Q: What is the target?

A: A DinB-like domain-containing protein from Chloroflexota, or possibly one domain of it.

Q: The binder is a nanobody, numbered sequentially along its chain rather than by an antibody scheme.

Target sequence: MPALYRKSLIVGLNADIPHYRQSTNIYDYFCKSFLLASIIKPHSRIIRRRTMENNTFKKWLLTLLPEIFGATEAEYGYILDNGRAGIFGTIDTLDAAAASAAPKPGAETIASHSGHTLYLMELFAAYSNGENPKADWPGSWKNRSIDQAAWNEMRAKIRATYEDILDFINKREDWNEDVMAASMILLGHCAYHLGEIKQLYSSTAQ

Starting nanobody: EVQLVESGGGLVQAGGSLRLSCVASGIDVGTRSLAWYRQPPGNERDWVATIGRRSIFYADSVKGRFTVSRDNAKNTLYLQMNSLEPEDTATYYCWDHRRKIWGQGTLVTVSS

Co-folded model of the target and the binder:
Amino acid sequence: MPALYRKSLIVGLNADIPHYRQSTNIYDYFCKSFLLASIIKPHSRIIRRRTMENNTFKKWLLTLLPEIFGATEAEYGYILDNGRAGIFGTIDTLDAAAASAAPKPGAETIASHSGHTLYLMELFAAYSNGENPKADWPGSWKNRSIDQAAWNEMRAKIRATYEDILDFINKREDWNEDVMAASMILLGHCAYHLGEIKQLYSSTAQ
Amino acid sequence: EVQLVESGGGLVQAGGSLRLSCVASGIDVGTRSLAWYRQPPGNERDWVATIGRRSIFYADSVKGRFTVSRDNAKNTLYLQMNSLEPEDTATYYCWDHRRKIWGQGTLVTVSS
Repeated sequence: MPALYRKSLIVGLNADIPHYRQSTNIYDYFCKSFLLASIIKPHSRIIRRRTMENNTFKKWLLTLLPEIFGATEAEYGYILDNGRAGIFGTIDTLDAAAASAAPKPGAETIASHSGHTLYLMELFAAYSNGENPKADWPGSWKNRSIDQAAWNEMRAKIRATYEDILDFINKREDWNEDVMAASMILLGHCAYHLGEIKQLYSSTAQ
Repeated sequence: EVQLVESGGGLVQAGGSLRLSCVASGIDVGTRSLAWYRQPPGNERDWVATIGRRSIFYADSVKGRFTVSRDNAKNTLYLQMNSLEPEDTATYYCWDHRRKIWGQGTLVTVSS
């Protein structure tokens, strides 16, 4: 693939958007996107065309997001090559000691990637629910080492927040380009951190 | 609009059992992730259990002794507590994950 094409498609994860790194984070973008979408009243012809487009986009979100989490019964995957062990299939098999194992001193762990992923999911869910929490980017990376009680609670929260997100996506009827972008960014972030978690699993859990 | 009301707390001897109830209004218990937390006297709130649509999680300290369940017809969440120990003494709270809303709590006291 062309190098320019790859750089253009990796939005919001690295240094592809300088403004994202300096002053505005992706979660502020989510908030603005959800608020703006609630104001617009569609016309009847626009409603029919947007309903068709929104249903197609929603269908793919409701197909791909469950695959990333390993909560699909589909015979084949669009994203995962080796079966159905998404986020749940990986983290549900680990105790806190395994989730806290670092491949080298100072490295992030399955626990810290899981906690950061949960933070992303909770912000998306909060904005979907009409809330406007202040983002704390540094705080989302606290849990390199985690005890078993906190690990059990975190996994319960990841599952609960996942269920809320699917419900919000399924019930949302007013989509625009900004909301679609925010939803794609959520999908990309969950897939990215799944990749990190799977690499850590391979290198630390045997 | 969303309200969670706990009941069923009381005084019980060690080894005994209690069943706590959380009656919900403004939400459908069958479609939500709901949790029990407890706050021992003078301490922070501790997570006890979570029940989602397809999953149930327990804190290790209560696993095998406590059972969370729900009755969708009564819109009620339950916590069955068996083999109670003095360390289980706390105010028990129901929690709706989506709205981040607490009930008012019900006190459980386990005497030795």

Where does it sit?

A: The structures here are all models, so every effect on binding is a prediction, not a measurement. The nanobody lies along a target helix running through Asn152 to Lys171, where Ala156 and Ala160 lie among the acidic Glu153, Glu163, Asp164 and Asp167. Its framework meets one end, and its CDR loops cover the rest. Each step edits the template, the best design so far.

Q: Briefly, what does R54H do to binding?

A: It greatly improves predicted binding, and becomes the template. In CDR2, both Arg54 and His54 only graze target Glu163, so the contacts do not explain the gain.

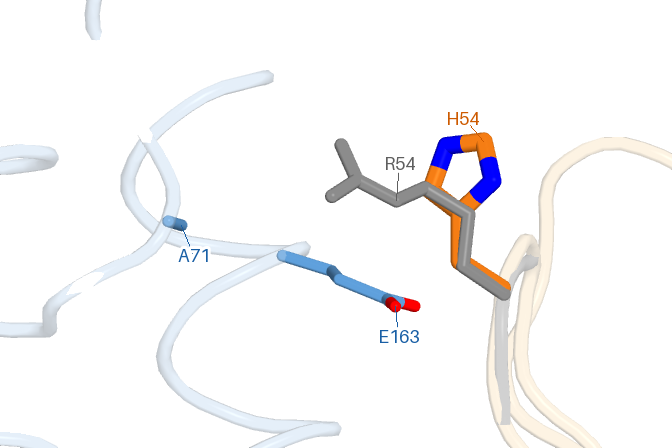
R54H near target Ala71 and Glu163, with the old side chain gray, the new one orange and target residues blue. These views use one predicted model apiece and draw its polar contacts as dashes; only those that persist from model to model count as bonds in the text.

Q: How does S33Y+R53Y affect the thermodynamic favourability of binding?

A: It falls sharply in the prediction, and the template stays. Ser33 in CDR1 rests against target Ala160 and hydrogen-bonds to Glu163, while Arg53 in CDR2 forms a salt bridge with target Asp167. The variant docks differently, with Tyr33 at target Glu122, Ala125 and Ala126, and Tyr53 along Lys157, Ala160, Thr161 and Asp164. The rings find partners, but apparently at the cost of a better arrangement.

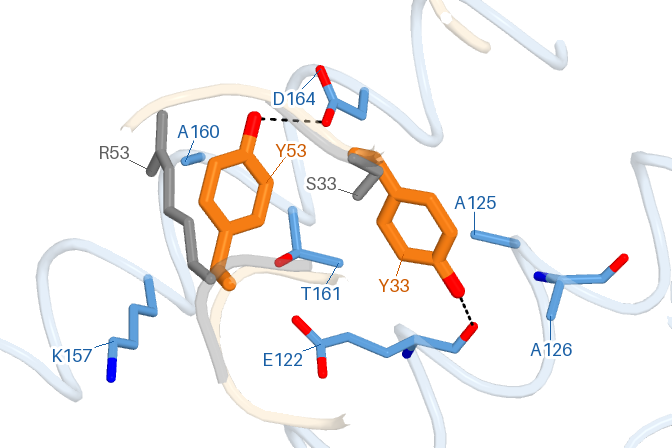
S33Y+R53Y near target Glu122, Ala125, Lys157 and Asp164, with the old binder laid onto the new pose.

Q: How should S33Y alone rank against the template?

A: Far below it in predicted binding, so it is discarded. Serine's contacts with target Ala160 and Glu163 give way to a model with no reliable placement. This edit suffices for a large loss, probably because a ring cannot fit where serine sits so close to the helix.

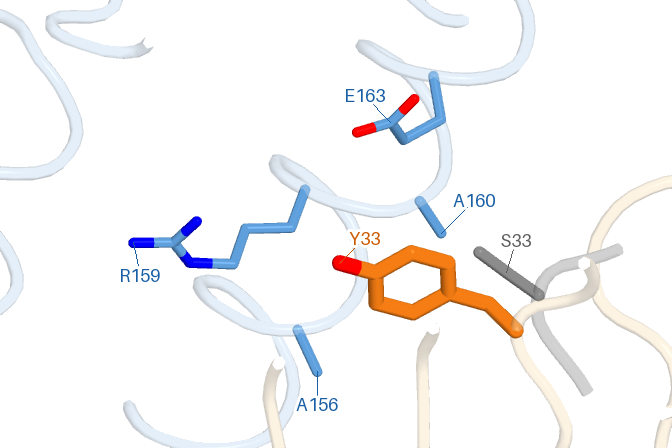
S33Y near target Ala156, Arg159, Ala160 and Glu163.

Q: In short, R98Q and binding?

A: Predicted binding is badly impaired, and the template stands. Arg98 in CDR3 forms salt bridges with target Asp164 and Asp167 and leans on Phe168, though near the positive Lys171. Gln98 just hydrogen-bonds to target Asn129, and the binder's Ser33 and Thr50 lose their original contacts. Glutamine seems to surrender the charge pairing with little in return.

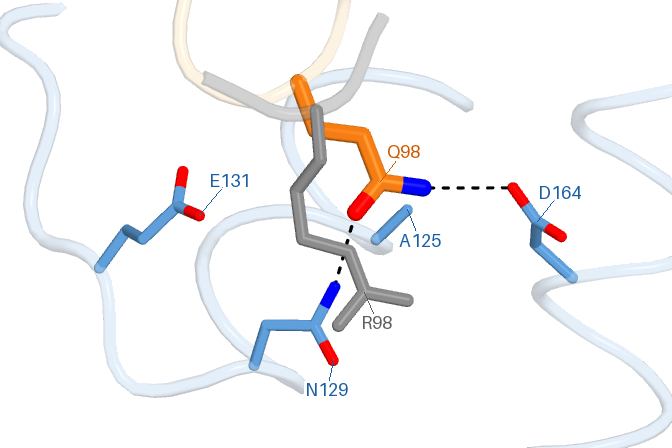
R98Q near target Ala125, Asn129, Glu131 and Asp164, with the old binder laid onto the new pose.

Q: What does R53K+S55K do to the favourability of binding?

A: The computed favourability goes up, and both CDR2 edits enter the template. Position 53 loses its salt bridge to target Asp167 and only brushes Glu163. Lys55, replacing a serine that makes little contact, pairs with target Asp92 and lies against the like-charged Arg159. The new salt bridge may help, but neither edit can be credited separately.

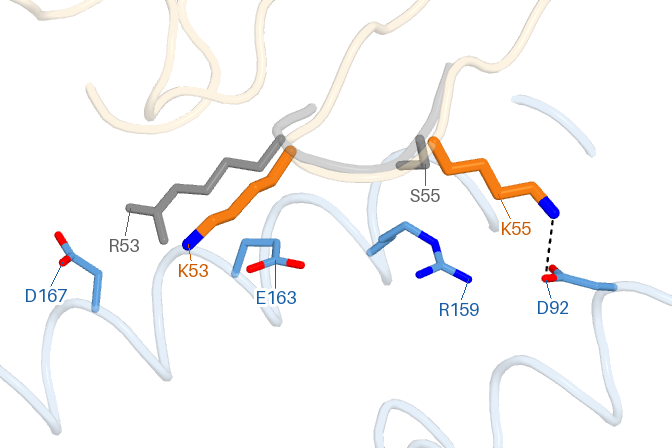
R53K+S55K near target Asp92, Arg159, Glu163 and Asp167.

Q: Where does K55R+H97K rank?

A: Far below the template in the prediction, so neither edit is kept. Lys55 has its salt bridge to target Asp92, and His97 in CDR3 nestles against target Lys157 and Ala160 while hydrogen-bonding to Thr161. The variant has no dependable pose. A lysine beside target Lys157 could be repelled, though K55R may also contribute.

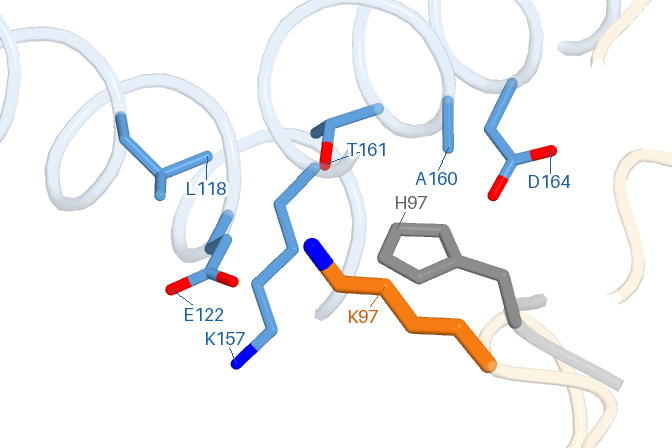
H97K near target Glu122, Lys157, Ala160 and Thr161, with the variant laid onto the earlier design's pose.

Q: Briefly, how does T50K+R99W affect binding?

A: It severely impairs predicted binding, leaving the template unchanged. Thr50 in CDR2 sits against target Ala156, and Arg99 in CDR3 skims target Asn129. With both replaced, the model cannot place the nanobody confidently. A long, charged lysine may not fit over that alanine, but the tryptophan could equally be responsible.

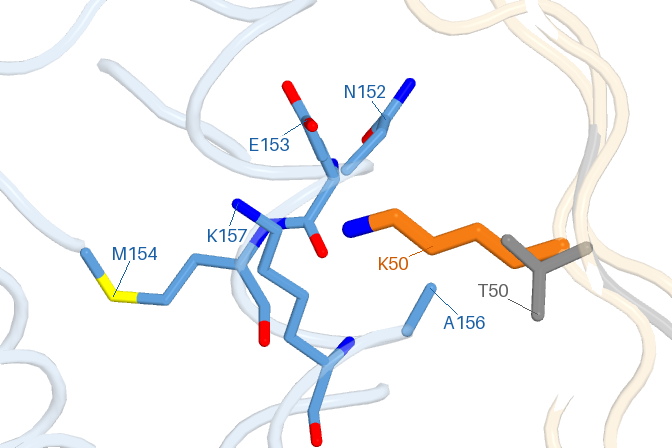
T50K near target Glu153, Ala156 and Lys157, with the variant laid onto the earlier design's pose.

Q: How is the thermodynamic favourability affected by R98I?

A: It is predicted to rise, and this becomes the template. Arginine's salt bridges to target Asp164 and Asp167 disappear, and the pose shifts so that Ile98 settles against target Glu122, Ala125 and Ala126. The binder's Ser33 now hydrogen-bonds to target Asp164 and its Arg32 meets Phe168, while Thr50 leaves Ala156 and Lys55 leaves Asp92. Covering the alanine patch with a compact hydrophobic group, together with these new contacts, apparently outweighs the losses.

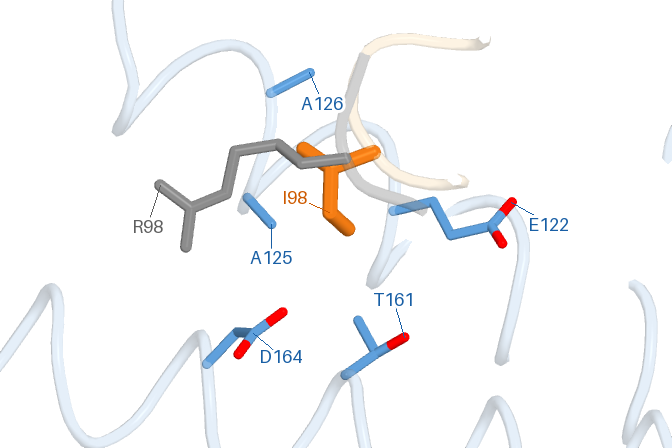
R98I near target Glu122, Ala125, Ala126 and Asp164, with the old binder laid onto the new pose.

Q: How should G52L+R99S rank against the template?

A: Its expected binding is far below the template's, so it is set aside. Gly52 in CDR2 is just within reach of target Ala160, and Arg99 now hydrogen-bonds to target Asn129 and pairs with Glu131. No convincing pose emerges for the variant. Leucine may crowd the helix, and serine cannot form the salt bridge; either could matter.

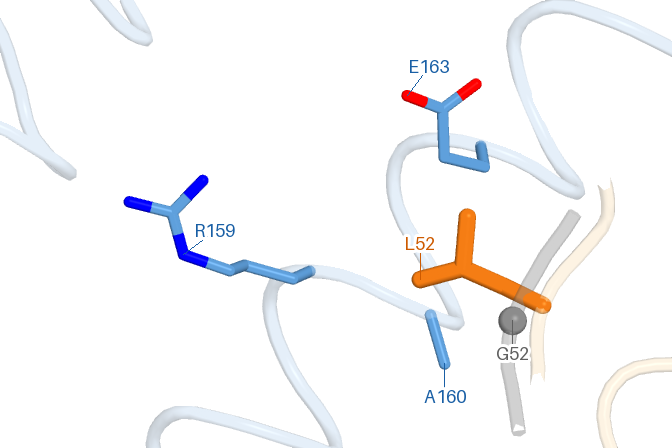
G52L near target Arg159, Ala160 and Glu163.

Q: R99K and binding?

A: It impairs predicted binding, so Arg99 stays. Lysine keeps the salt bridge to target Glu131 but loses the hydrogen bond to Asn129. Other contacts reshuffle, with the binder's Arg32 leaving target Phe168 and its Asp60 gaining a bond to Asn152. Charge alone seems insufficient here, perhaps because arginine's broader tip can engage more partners.

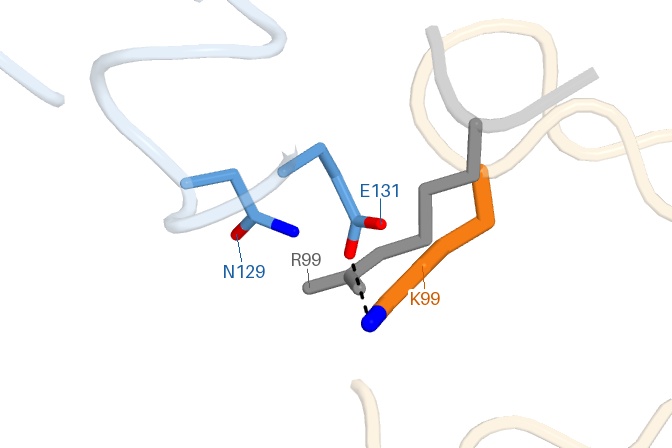
R99K near target Asn129 and Glu131.

Q: Which way does favourability move with S33V+H97L?

A: Steeply down in the prediction, and the template holds. Ser33 hydrogen-bonds to target Asp164, and His97 to target Thr161. Val33 merely touches target Ala160, and Leu97 lies against Glu122 and Lys157. The binder's Ile98 also slides off target Glu122 and Ala125 toward Asn129 and Glu131. Neither new side chain can hydrogen-bond, a plausible cause, though their shares are unknown.

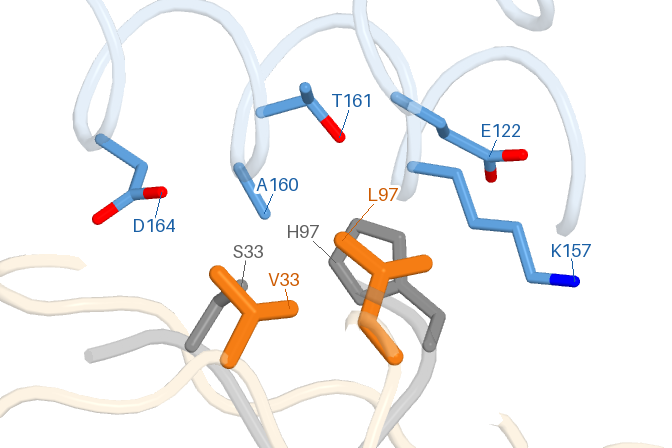
S33V+H97L near target Glu122, Lys157, Ala160, Thr161 and Asp164.

Q: Where does T31E+K55S stand against the template?

A: Above it in predicted binding, and both edits carry forward. Thr31 in CDR1 hardly reaches the target, whereas Glu31 forms a salt bridge with target Lys171, despite the nearby Asp167. Restoring Ser55 replaces a like-charge approach to target Arg159 with a hydrogen bond to Glu163. Lys55 has already lost its Asp92 partner in this pose, so there may be little to give up. Either edit or both could account for the gain.

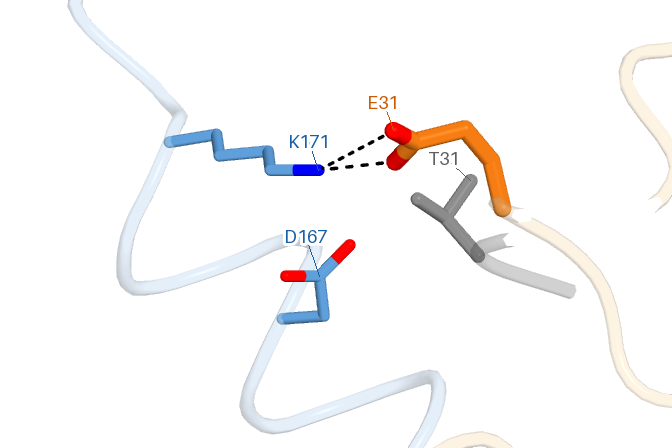
T31E near target Asp167 and Lys171.

Q: Briefly, S33G and binding?

A: Predicted binding is impaired, so Ser33 remains. Glycine keeps the backbone hydrogen bond to target Asp164 but loses serine's side-chain bonds to Asp164 and the Ala160 backbone. The binder's Thr50 regains target Ala156, apparently without compensating. Position 33 seems to need the hydroxyl as well as small size.

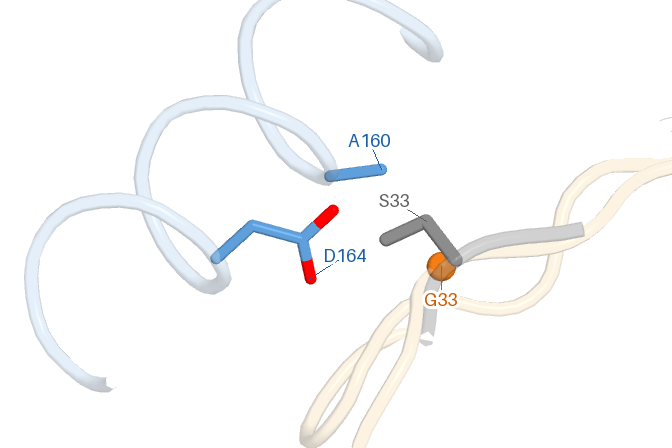
S33G near target Ala160 and Asp164.

Q: What happens to thermodynamic favourability with S55Q+I98N?

A: The computed favourability drops a long way, and neither edit is adopted. Ser55 bonds to target Glu163 and Ile98 covers target Ala125 and Ala126, but the variant's placement is too uncertain to assign contacts. Polar asparagine is probably a poor match for those methyl groups, although the longer Gln55 may also interfere.

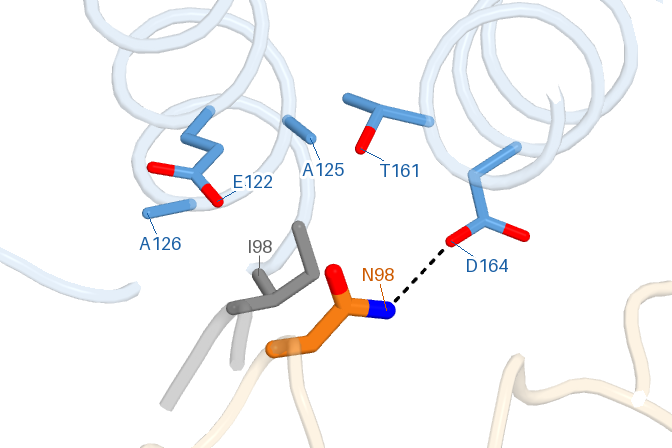
I98N near target Glu122, Ala125, Ala126, Thr161 and Asp164.

Q: How should R32K+R99W be ranked?

A: Far below the template in modelled binding, so both arginines stay. Arg32 in CDR1 is now the one hydrogen-bonding to target Asn129, while Lys32 scarcely reaches it. Trp99 still rests on target Glu131 but cannot form arginine's salt bridge. Weakening both polar links plausibly explains the loss, without singling out either edit.

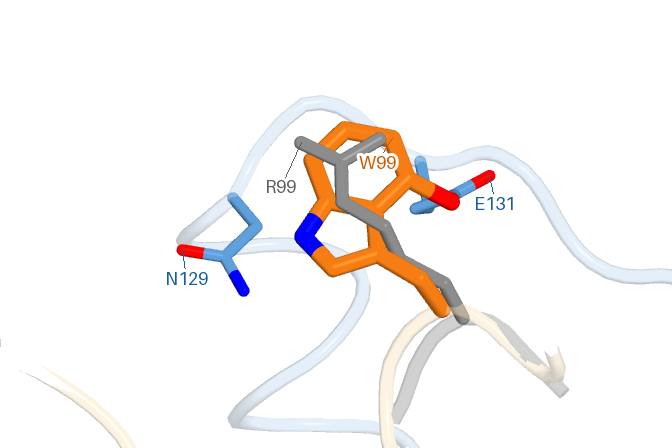
R99W near target Asn129 and Glu131.

Q: In short, what does I98F do to binding?

A: It strongly impairs predicted binding, and Ile98 is retained. Isoleucine covers target Ala125 and Ala126. Phenylalanine keeps Ala125 but leaves Ala126, reaching Thr161 and Asp164 instead. The ring may be too large for the patch and may crowd the binder's Ser33 at that aspartate, so shape appears to count alongside hydrophobicity.

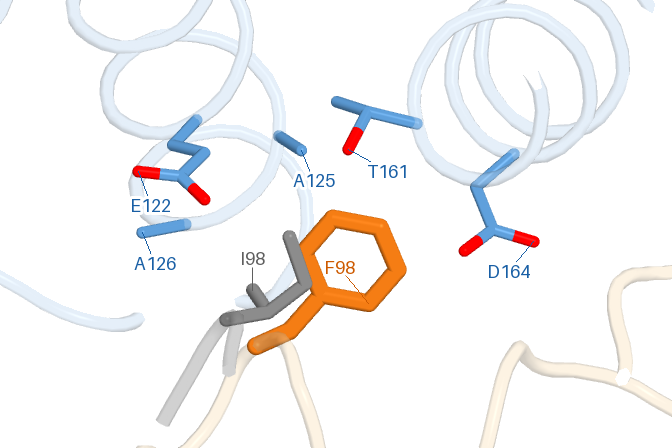
I98F near target Glu122, Ala125, Ala126, Thr161 and Asp164.

Q: Which design is best overall?

A: The one carrying T31E+R53K+R54H+R98I, with position 55 back to serine. It is predicted to bind far better than the start, and its interface is modelled with confidence.

Final sequence: EVQLVESGGGLVQAGGSLRLSCVASGIDVGERSLAWYRQPPGNERDWVATIGKHSIFYADSVKGRFTVSRDNAKNTLYLQMNSLEPEDTATYYCWDHIRKIWGQGTLVTVSS

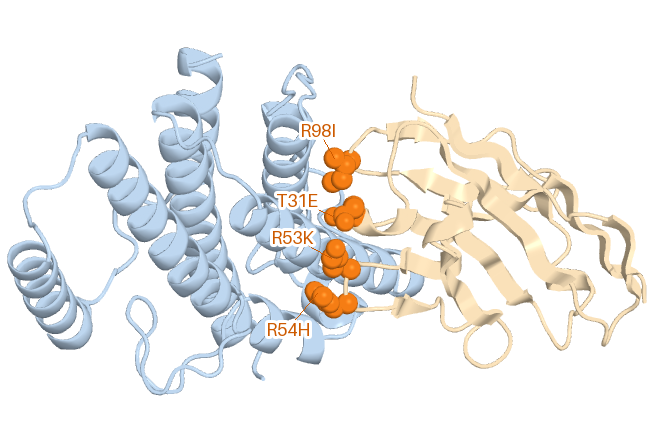
The whole final complex, with the target pale blue, the binder pale orange and side chains that differ from the start as orange spheres.

Q: What does this target want from a binder?

A: The predictions favor a close-fitting centre with charge pairs around it. At the centre, they favor serine at binder position 33, bonding to target Asp164 and the Ala160 backbone, and a compact, branched isoleucine at 98, over target Ala125 and Ala126. Arginine is preferred at 99, facing target Glu131, and histidine at 54, beside Glu163, for reasons the contacts leave unclear.

Other contacts are not tested singly. The binder's Glu31 pairs with target Lys171, Lys53 with Asp167, and Lys100 with Glu122. Its Arg32 hydrogen-bonds to target Asn129, Ser55 to Glu163, and His97 to Thr161. Its Tyr37, Trp47 and Phe57 cover the target helix from Asn152 to Arg159.

The predictions argue against tyrosine or glycine at binder position 33, glutamine or phenylalanine at 98, and lysine at 99. Paired edits also suggest caution about adding bulk at 50 or 52, or removing the hydrogen-bonding side chains at 33 and 97.